This site on a DUF4440 domain-containing protein sets acidic side chains beside exposed aromatic and aliphatic ones on a mostly helical surface. The chemical problem is to cover the greasy parts without stranding carboxylates away from water or a partner. Nothing here has been tested at the bench: all structures and binding effects are model predictions.

Target: MKPEFSLLQMRDVWIDAYKYGDIDQLDFVQSAHFIVKRGETILTKQQQLGHIRTRLAANAWRADELNAHDETKDVMEHAEWATISGTGSMRQNGRVLSRFRFLELWLVSDGRWQVAALCYEDAGNREASS

Starting antibody Fv: VH: QVQLQESGPGLVKPSETLSLTCTVSGFSVTGRYWHWVRQAPGKGLEWLGVIYGSGSAYYNTPFTSRLTISVDTSKNQFSLKLSSVTAADTAVYYCARRRVLALEHWGQGTLVTVSS VL: EIVLTQSPDFQSVTPKEKVTITCRASQSDRGFRHWYQQKPDQSPKLLIKHISTLESGIPSRFSGSGSGTDFTLTINSLEAEDAATYYCQQSSPRTSTFGQGTKLEIK

Folding the sequences together gives this model.
Amino acid sequence: MKPEFSLLQMRDVWIDAYKYGDIDQLDFVQSAHFIVKRGETILTKQQQLGHIRTRLAANAWRADELNAHDETKDVMEHAEWATISGTGSMRQNGRVLSRFRFLELWLVSDGRWQVAALCYEDAGNREASS
Amino acid sequence: QVQLQESGPGLVKPSETLSLTCTVSGFSVTGRYWHWVRQAPGKGLEWLGVIYGSGSAYYNTPFTSRLTISVDTSKNQFSLKLSSVTAADTAVYYCARRRVLALEHWGQGTLVTVSS
Amino acid sequence: EIVLTQSPDFQSVTPKEKVTITCRASQSDRGFRHWYQQKPDQSPKLLIKHISTLESGIPSRFSGSGSGTDFTLTINSLEAEDAATYYCQQSSPRTSTFGQGTKLEIK
């Protein structure tokens, strides 16, 4: 069964929802078992959303200062799963402040693409963190 | 239960600024998206813009020079200002709450007439 | 700029008939797609979200479908209370557009 929205449509929605801390939108696009891995840290969906809620309540969730940008992107799409990987940058007023590498796993569940995992690491001289 | 209530003057003179407030109860304006939509008499719905509850706003292209949407977290309200109005701006103005990109909750709407 | 064109603009219908309203986007976009019902002197009401998901409390005679630039609202057995104006919407994180509306009246 084909998902109602394309993979890239859901990804655009996901990226914007994270930028603005849109909890309801993130809950819709992120799978129930969503995880984020950054270096040695793993956050569950509940932990990520809880962190965002806390920052929103403190009026501390940044929205307009930094923008994530895909520098390169490779999409491998199958009928019910996909990976999106590449390199990106964090930009402020057009200036690149940092670079990172990423891998996303997307699954079709309940008739829609949902992101199941995000792995990323910041650019730097260190080898993989323990 | 989320409730939205528009308020403001029902009559505005041409060339002046139309100013409306939406009072939100049941939810905090913070961390949510809030929309303004209008409907001229006998016409269809026209999307005006959206604000994220921390103050980031985006406007429909024809209104970018005249429209300001703002949020007041201390009063749990968001507002619309439309400058340099003409008779073409006469409409019912609705505020609405967005959830998962759909406008799930709407205010009752308020008619604003632009007339001398 | 994305324009949504609904068809028809107006339709006079008999109760119990099947009614189909179409909405065509001027270009493929990345927005979500919804349908709203507006009865005279009332605020619009969300009817169908995300192409085909009925909002809570909406009767099962309403359904939505579509892909690409084309999507439809179907009322399988029209009832008198369904006389209203229907709007499609295309919504993305930072912008939105409504179709021009389709008015249904009972014969």

Numbering is sequential along each chain. Binder residues always carry VH or VL, and unprefixed residues belong to the target. The parent is the best design so far.

## Design 1

The edits are VH Y33→F, VH R99→A and VL I51→T. In the parent, VH Y33 rests against Y20 and D22, VH R99 salt-bridges D24, and VL I51 touches E4 and F5. With these edits present, the binder's hold is predicted to loosen.

VH F33 keeps its neighbours, VH A99 loses the bridge, and VL T51 trades F5 contact for a hydrogen bond to E4. The lost charge pair is a plausible cause, though not isolated.

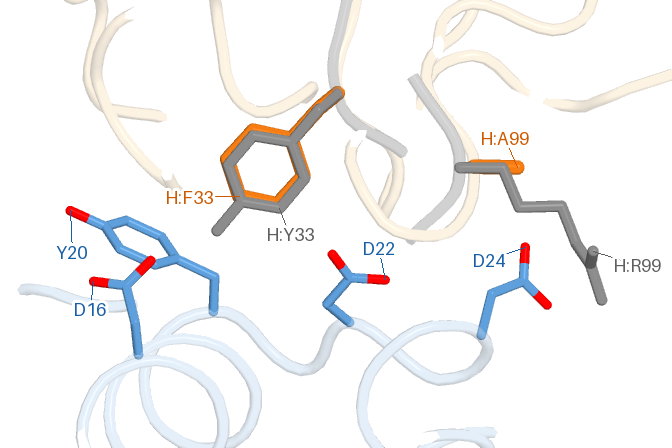
VH Y33→F and VH R99→A near Y20, D22 and D24, with old side chains gray, new ones orange and target residues blue. Each close-up shows one of several predicted models, with close polar atoms joined by dashes; the description keeps to bonds found in a majority of the models.

## Design 2

VH Y58→R replaces a hydrogen-bond partner of Y20, VH R99→Q the bridge to D24, and VL R33→N a residue grazing F5. The variant shows much poorer predicted binding.

It cannot be placed reliably, so its contacts are unknown. Neutralizing VH R99 may again contribute.

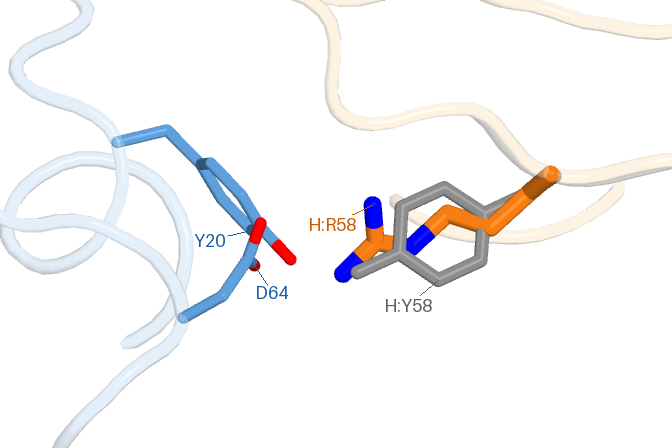
VH Y58→R near Y20 and D64, with the variant laid onto the parent's pose.

## Design 3

The edits are VH R98→S, VL R30→Q and VL R94→E. These arginines respectively skim D22, bridge D12 while touching Q9, and bridge D16 close to K19. Modelled binding falls far below the parent's.

No dependable pose emerges. Removing positive charges and adding a carboxylate probably suits this acidic face poorly.

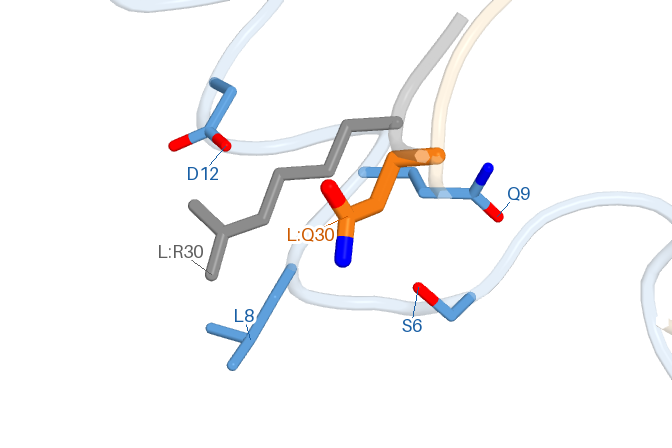
VL R30→Q near Q9 and D12, with the variant laid onto the parent's pose.

## Design 4

VL P93→L changes a proline lying against D16. Provided this edit is present, the binder's hold is expected to loosen.

The leucine reaches D12 and V13 as well as D16. This wider contact does not explain the decline.

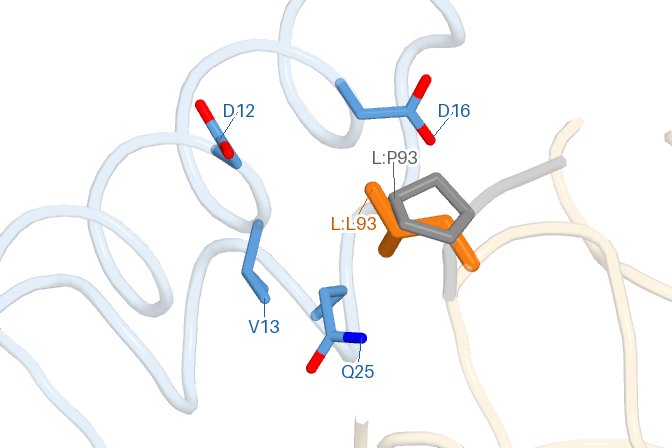
VL P93→L among D12, V13, D16 and Q25.

## Design 5

VH S56→D replaces a serine resting against Y20. The variant shows better predicted binding and becomes the parent.

The aspartate keeps that contact and adds a hydrogen bond to Y20, while the VL G31 backbone gains one to Q9. A carboxylate is a good acceptor for a tyrosine hydroxyl, which likely explains why an acid helps here.

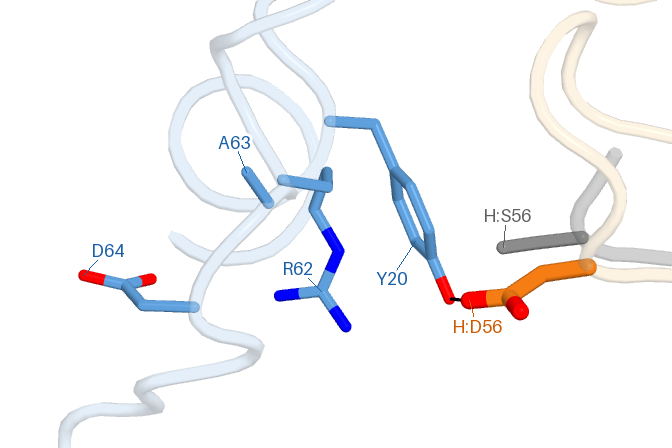
VH S56→D with Y20, R62, A63 and D64.

## Design 6

The edits are VH Y33→R, VL R30→Y and VL P93→L. In this parent, VH Y33 hydrogen-bonds to D16 and touches Y20 and D22, VL R30 brushes Q9, and VL P93 meets V13 and D16. Computed binding roughly parallels that of the parent, which stays.

VH R33 bridges D16 and D22, VL Y30 bonds to Q9 through its backbone, and VL L93 adds D12. However, VH Y52 and VH Y58 lose hydrogen bonds to Y20, and VL G31 its bond to Q9. Gains and losses may cancel.

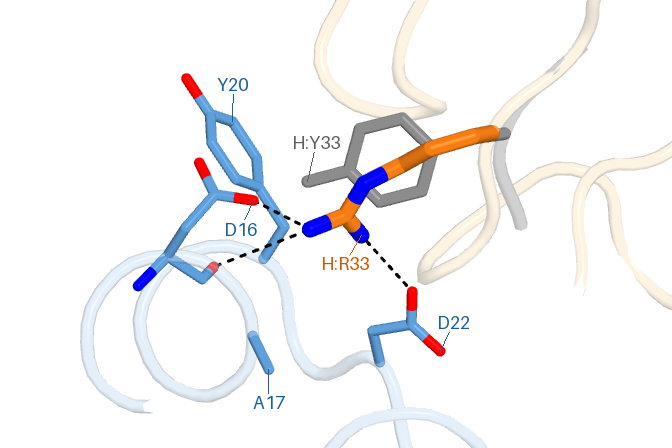
VH Y33→R with D16, A17, Y20 and D22.

## Design 7

VL D29→Q alters a contact with S6, and VL H50→L one with F28. With both present, the hold is predicted to loosen sharply.

The variant's placement is too uncertain to read contacts. F28 may prefer a flat ring to a branched neighbour, but either edit could be responsible.

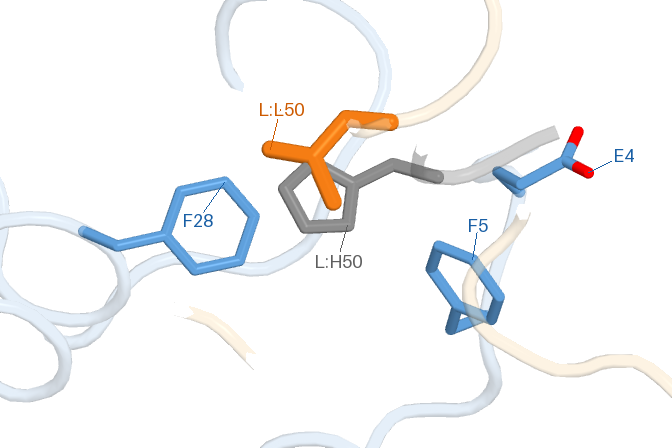
VL H50→L near E4, F5 and F28.

## Design 8

The edits are VH T30→S, VH Y33→R and VH W34→L. The threonine grazes L56 and N59, the tyrosine engages D16, Y20 and D22, and the tryptophan has no lasting target contact. The variant shows better modelled binding, and all three edits carry forward.

VH R33 salt-bridges D22, and VH Y52 moves its hydrogen bond from the Y20 backbone to D16. VH S30 only skims L56, and VH L34 stays off the target. The new charge pair is the likeliest contributor, although the other edits could reshape the loop.

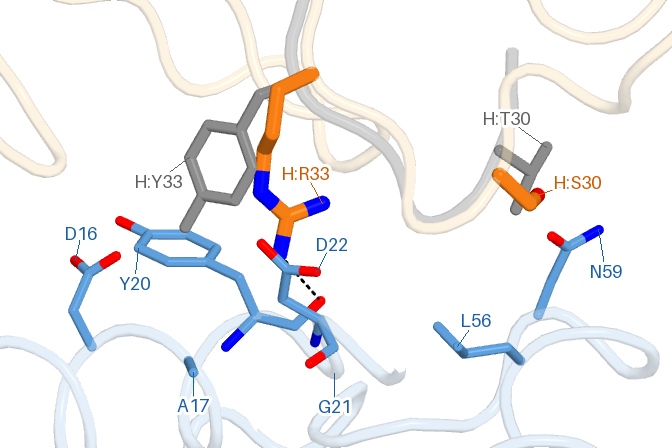
VH Y33→R and VH T30→S with D16, Y20, D22, L56 and N59.

## Design 9

VH Y58→F removes a hydroxyl bonded to Y20, and VL F32→V replaces a ring nestled among F5, M10 and F28. Predicted binding underperforms the parent's by a wide margin.

VH F58 still touches Y20, but VL V32 reaches only F5. The VH D56 bond to Y20 and the VH R99 bridge also go, while backbone bonds to Q25 and Q9 appear. Valine is probably too small for the hydrophobic patch, though the missing hydroxyl may also matter.

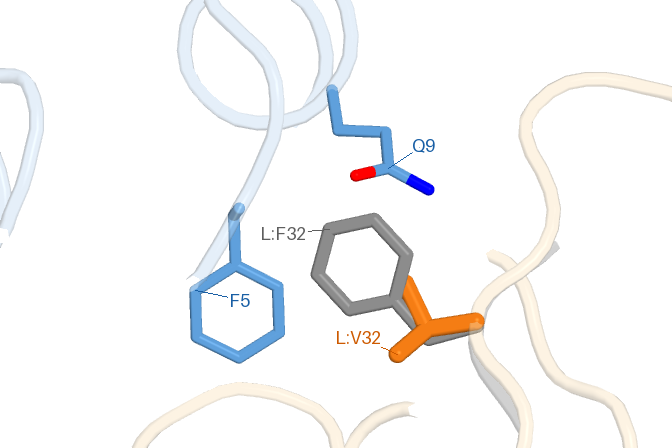
VL F32→V near F5 and Q9, with the parent laid onto the variant's pose.

## Design 10

VH V100→A shortens a side chain touching D24 and F28, and VL F32→E changes the ring facing F5, M10 and F28. Given both edits, the hold is expected to loosen greatly.

The pose shifts. VH A100 keeps F28 and gains a backbone bond to Q25 but loses D24, and VL E32 retains only F5. Reduced nonpolar cover is again a likely cost, now with a charge beside greasy residues.

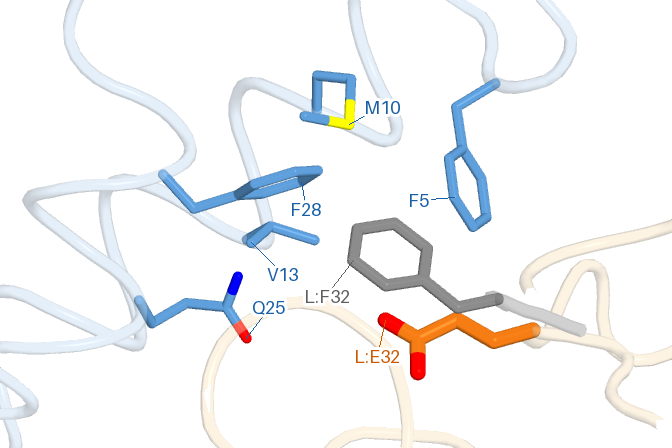
VL F32→E with F5, M10, V13 and F28.

## Design 11

VL P93→L is made on the current parent, where the proline touches V13 and D16. The variant shows essentially unchanged predicted binding and is not kept.

Leucine adds D12, and VH L101 reaches F28, but the VH R99 bridge and the VL F32 contact with M10 lapse. The exchange appears about even.

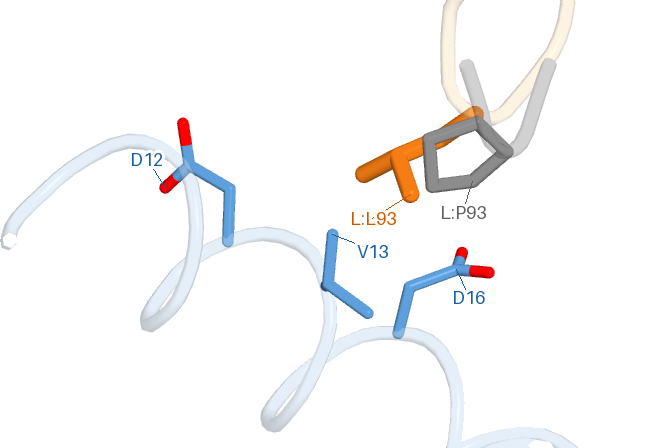
VL P93→L beside D12, V13 and D16.

## Design 12

VH R32→M and VL G31→Q change residues in glancing contact, the first with D24 and the second with F5 and Q9. Computed binding about matches the parent's, so neither is kept.

VH M32 makes no persistent contact and VL Q31 remains marginal, while the VL R30 backbone gains a bond to Q9. Both positions seem peripheral in this parent.

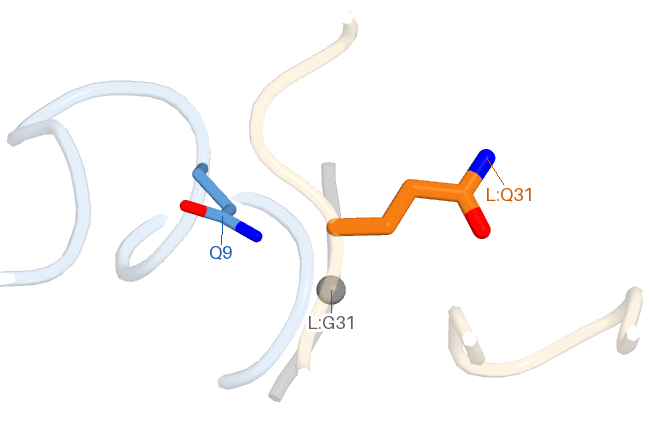
VL G31→Q beside Q9.

## Design 13

The edits are VH V29→L, VH Y52→K and VH R99→K. The valine has no stable target contact, the tyrosine bonds to D16 and leans on Y20, and the arginine bridges D24. With these edits, the modelled hold loosens markedly.

VH L29 stays off the target. The lysines touch Y20 and D24 respectively, but the D16 bond and D24 bridge vanish, as does the VH D56 bond to Y20. Positive charge alone apparently cannot replace the original side chains' geometry, although no edit is isolated.

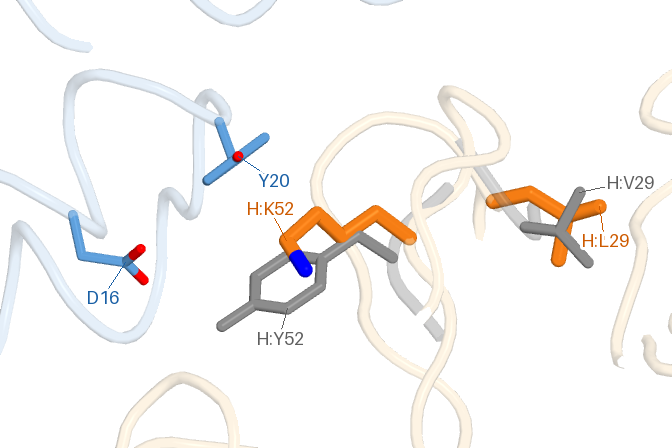
VH Y52→K and VH V29→L with D16 and Y20.

## Design 14

VH E104→D shortens a residue without lasting target contact, and VL P93→L replaces the proline against V13 and D16. Predicted binding outperforms the parent's, and both edits are kept.

VL L93 adds D12 and VH R32 gains a bridge to D22, while VH Y58 loses its Y20 bond and VL R94 its D16 bridge. Leucine alone is neutral on this parent, so VH E104→D makes the difference, at least alongside it. VH D104 stays off the target, suggesting an indirect effect through loop shape.

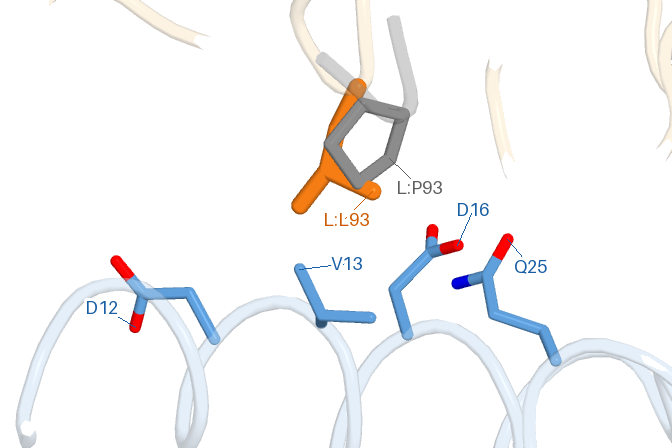
VL P93→L with D12, V13, D16 and Q25.

## What this target wants

Design 14 is the overall best, with a confidently modelled interface and far better predicted binding than the start. It carries VH T30→S, VH Y33→R, VH W34→L, VH S56→D, VH E104→D and VL P93→L.

Final Fv: VH: QVQLQESGPGLVKPSETLSLTCTVSGFSVSGRRLHWVRQAPGKGLEWLGVIYGSGDAYYNTPFTSRLTISVDTSKNQFSLKLSSVTAADTAVYYCARRRVLALDHWGQGTLVTVSS VL: EIVLTQSPDFQSVTPKEKVTITCRASQSDRGFRHWYQQKPDQSPKLLIKHISTLESGIPSRFSGSGSGTDFTLTINSLEAEDAATYYCQQSSLRTSTFGQGTKLEIK

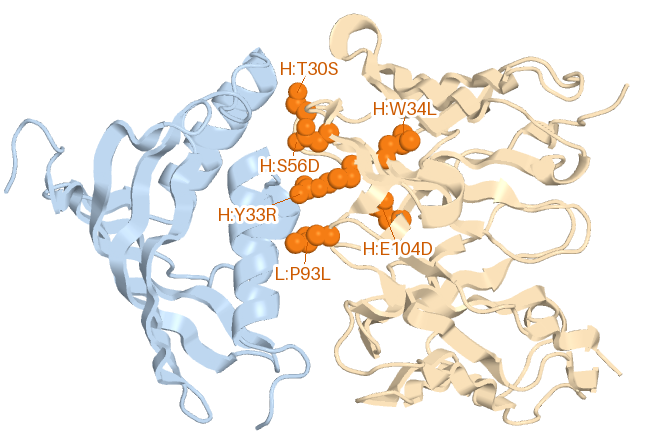
The whole final complex, target pale blue and binder pale orange, with side chains that differ from the start as orange spheres.

The predictions favor arginines facing the acids: VH R33 at D16 and D22, VH R99 at D24 and, in the final pose, VH R32 at D22 and D24. Around Y20 they favor an aromatic neighbour, VH Y52, and a hydrogen-bond acceptor, VH D56. The patch of F5, M10, V13 and F28 suits a large nonpolar ring at VL F32, flanked by VH V100, VL H50 and VL I51. VL L93 depends on its background and gives no gain alone.

They disfavor shrinking or charging VL F32, replacing VH R99 even with lysine, and stripping several arginines at once. These warnings come from combined edits, so each residue's share remains an inference.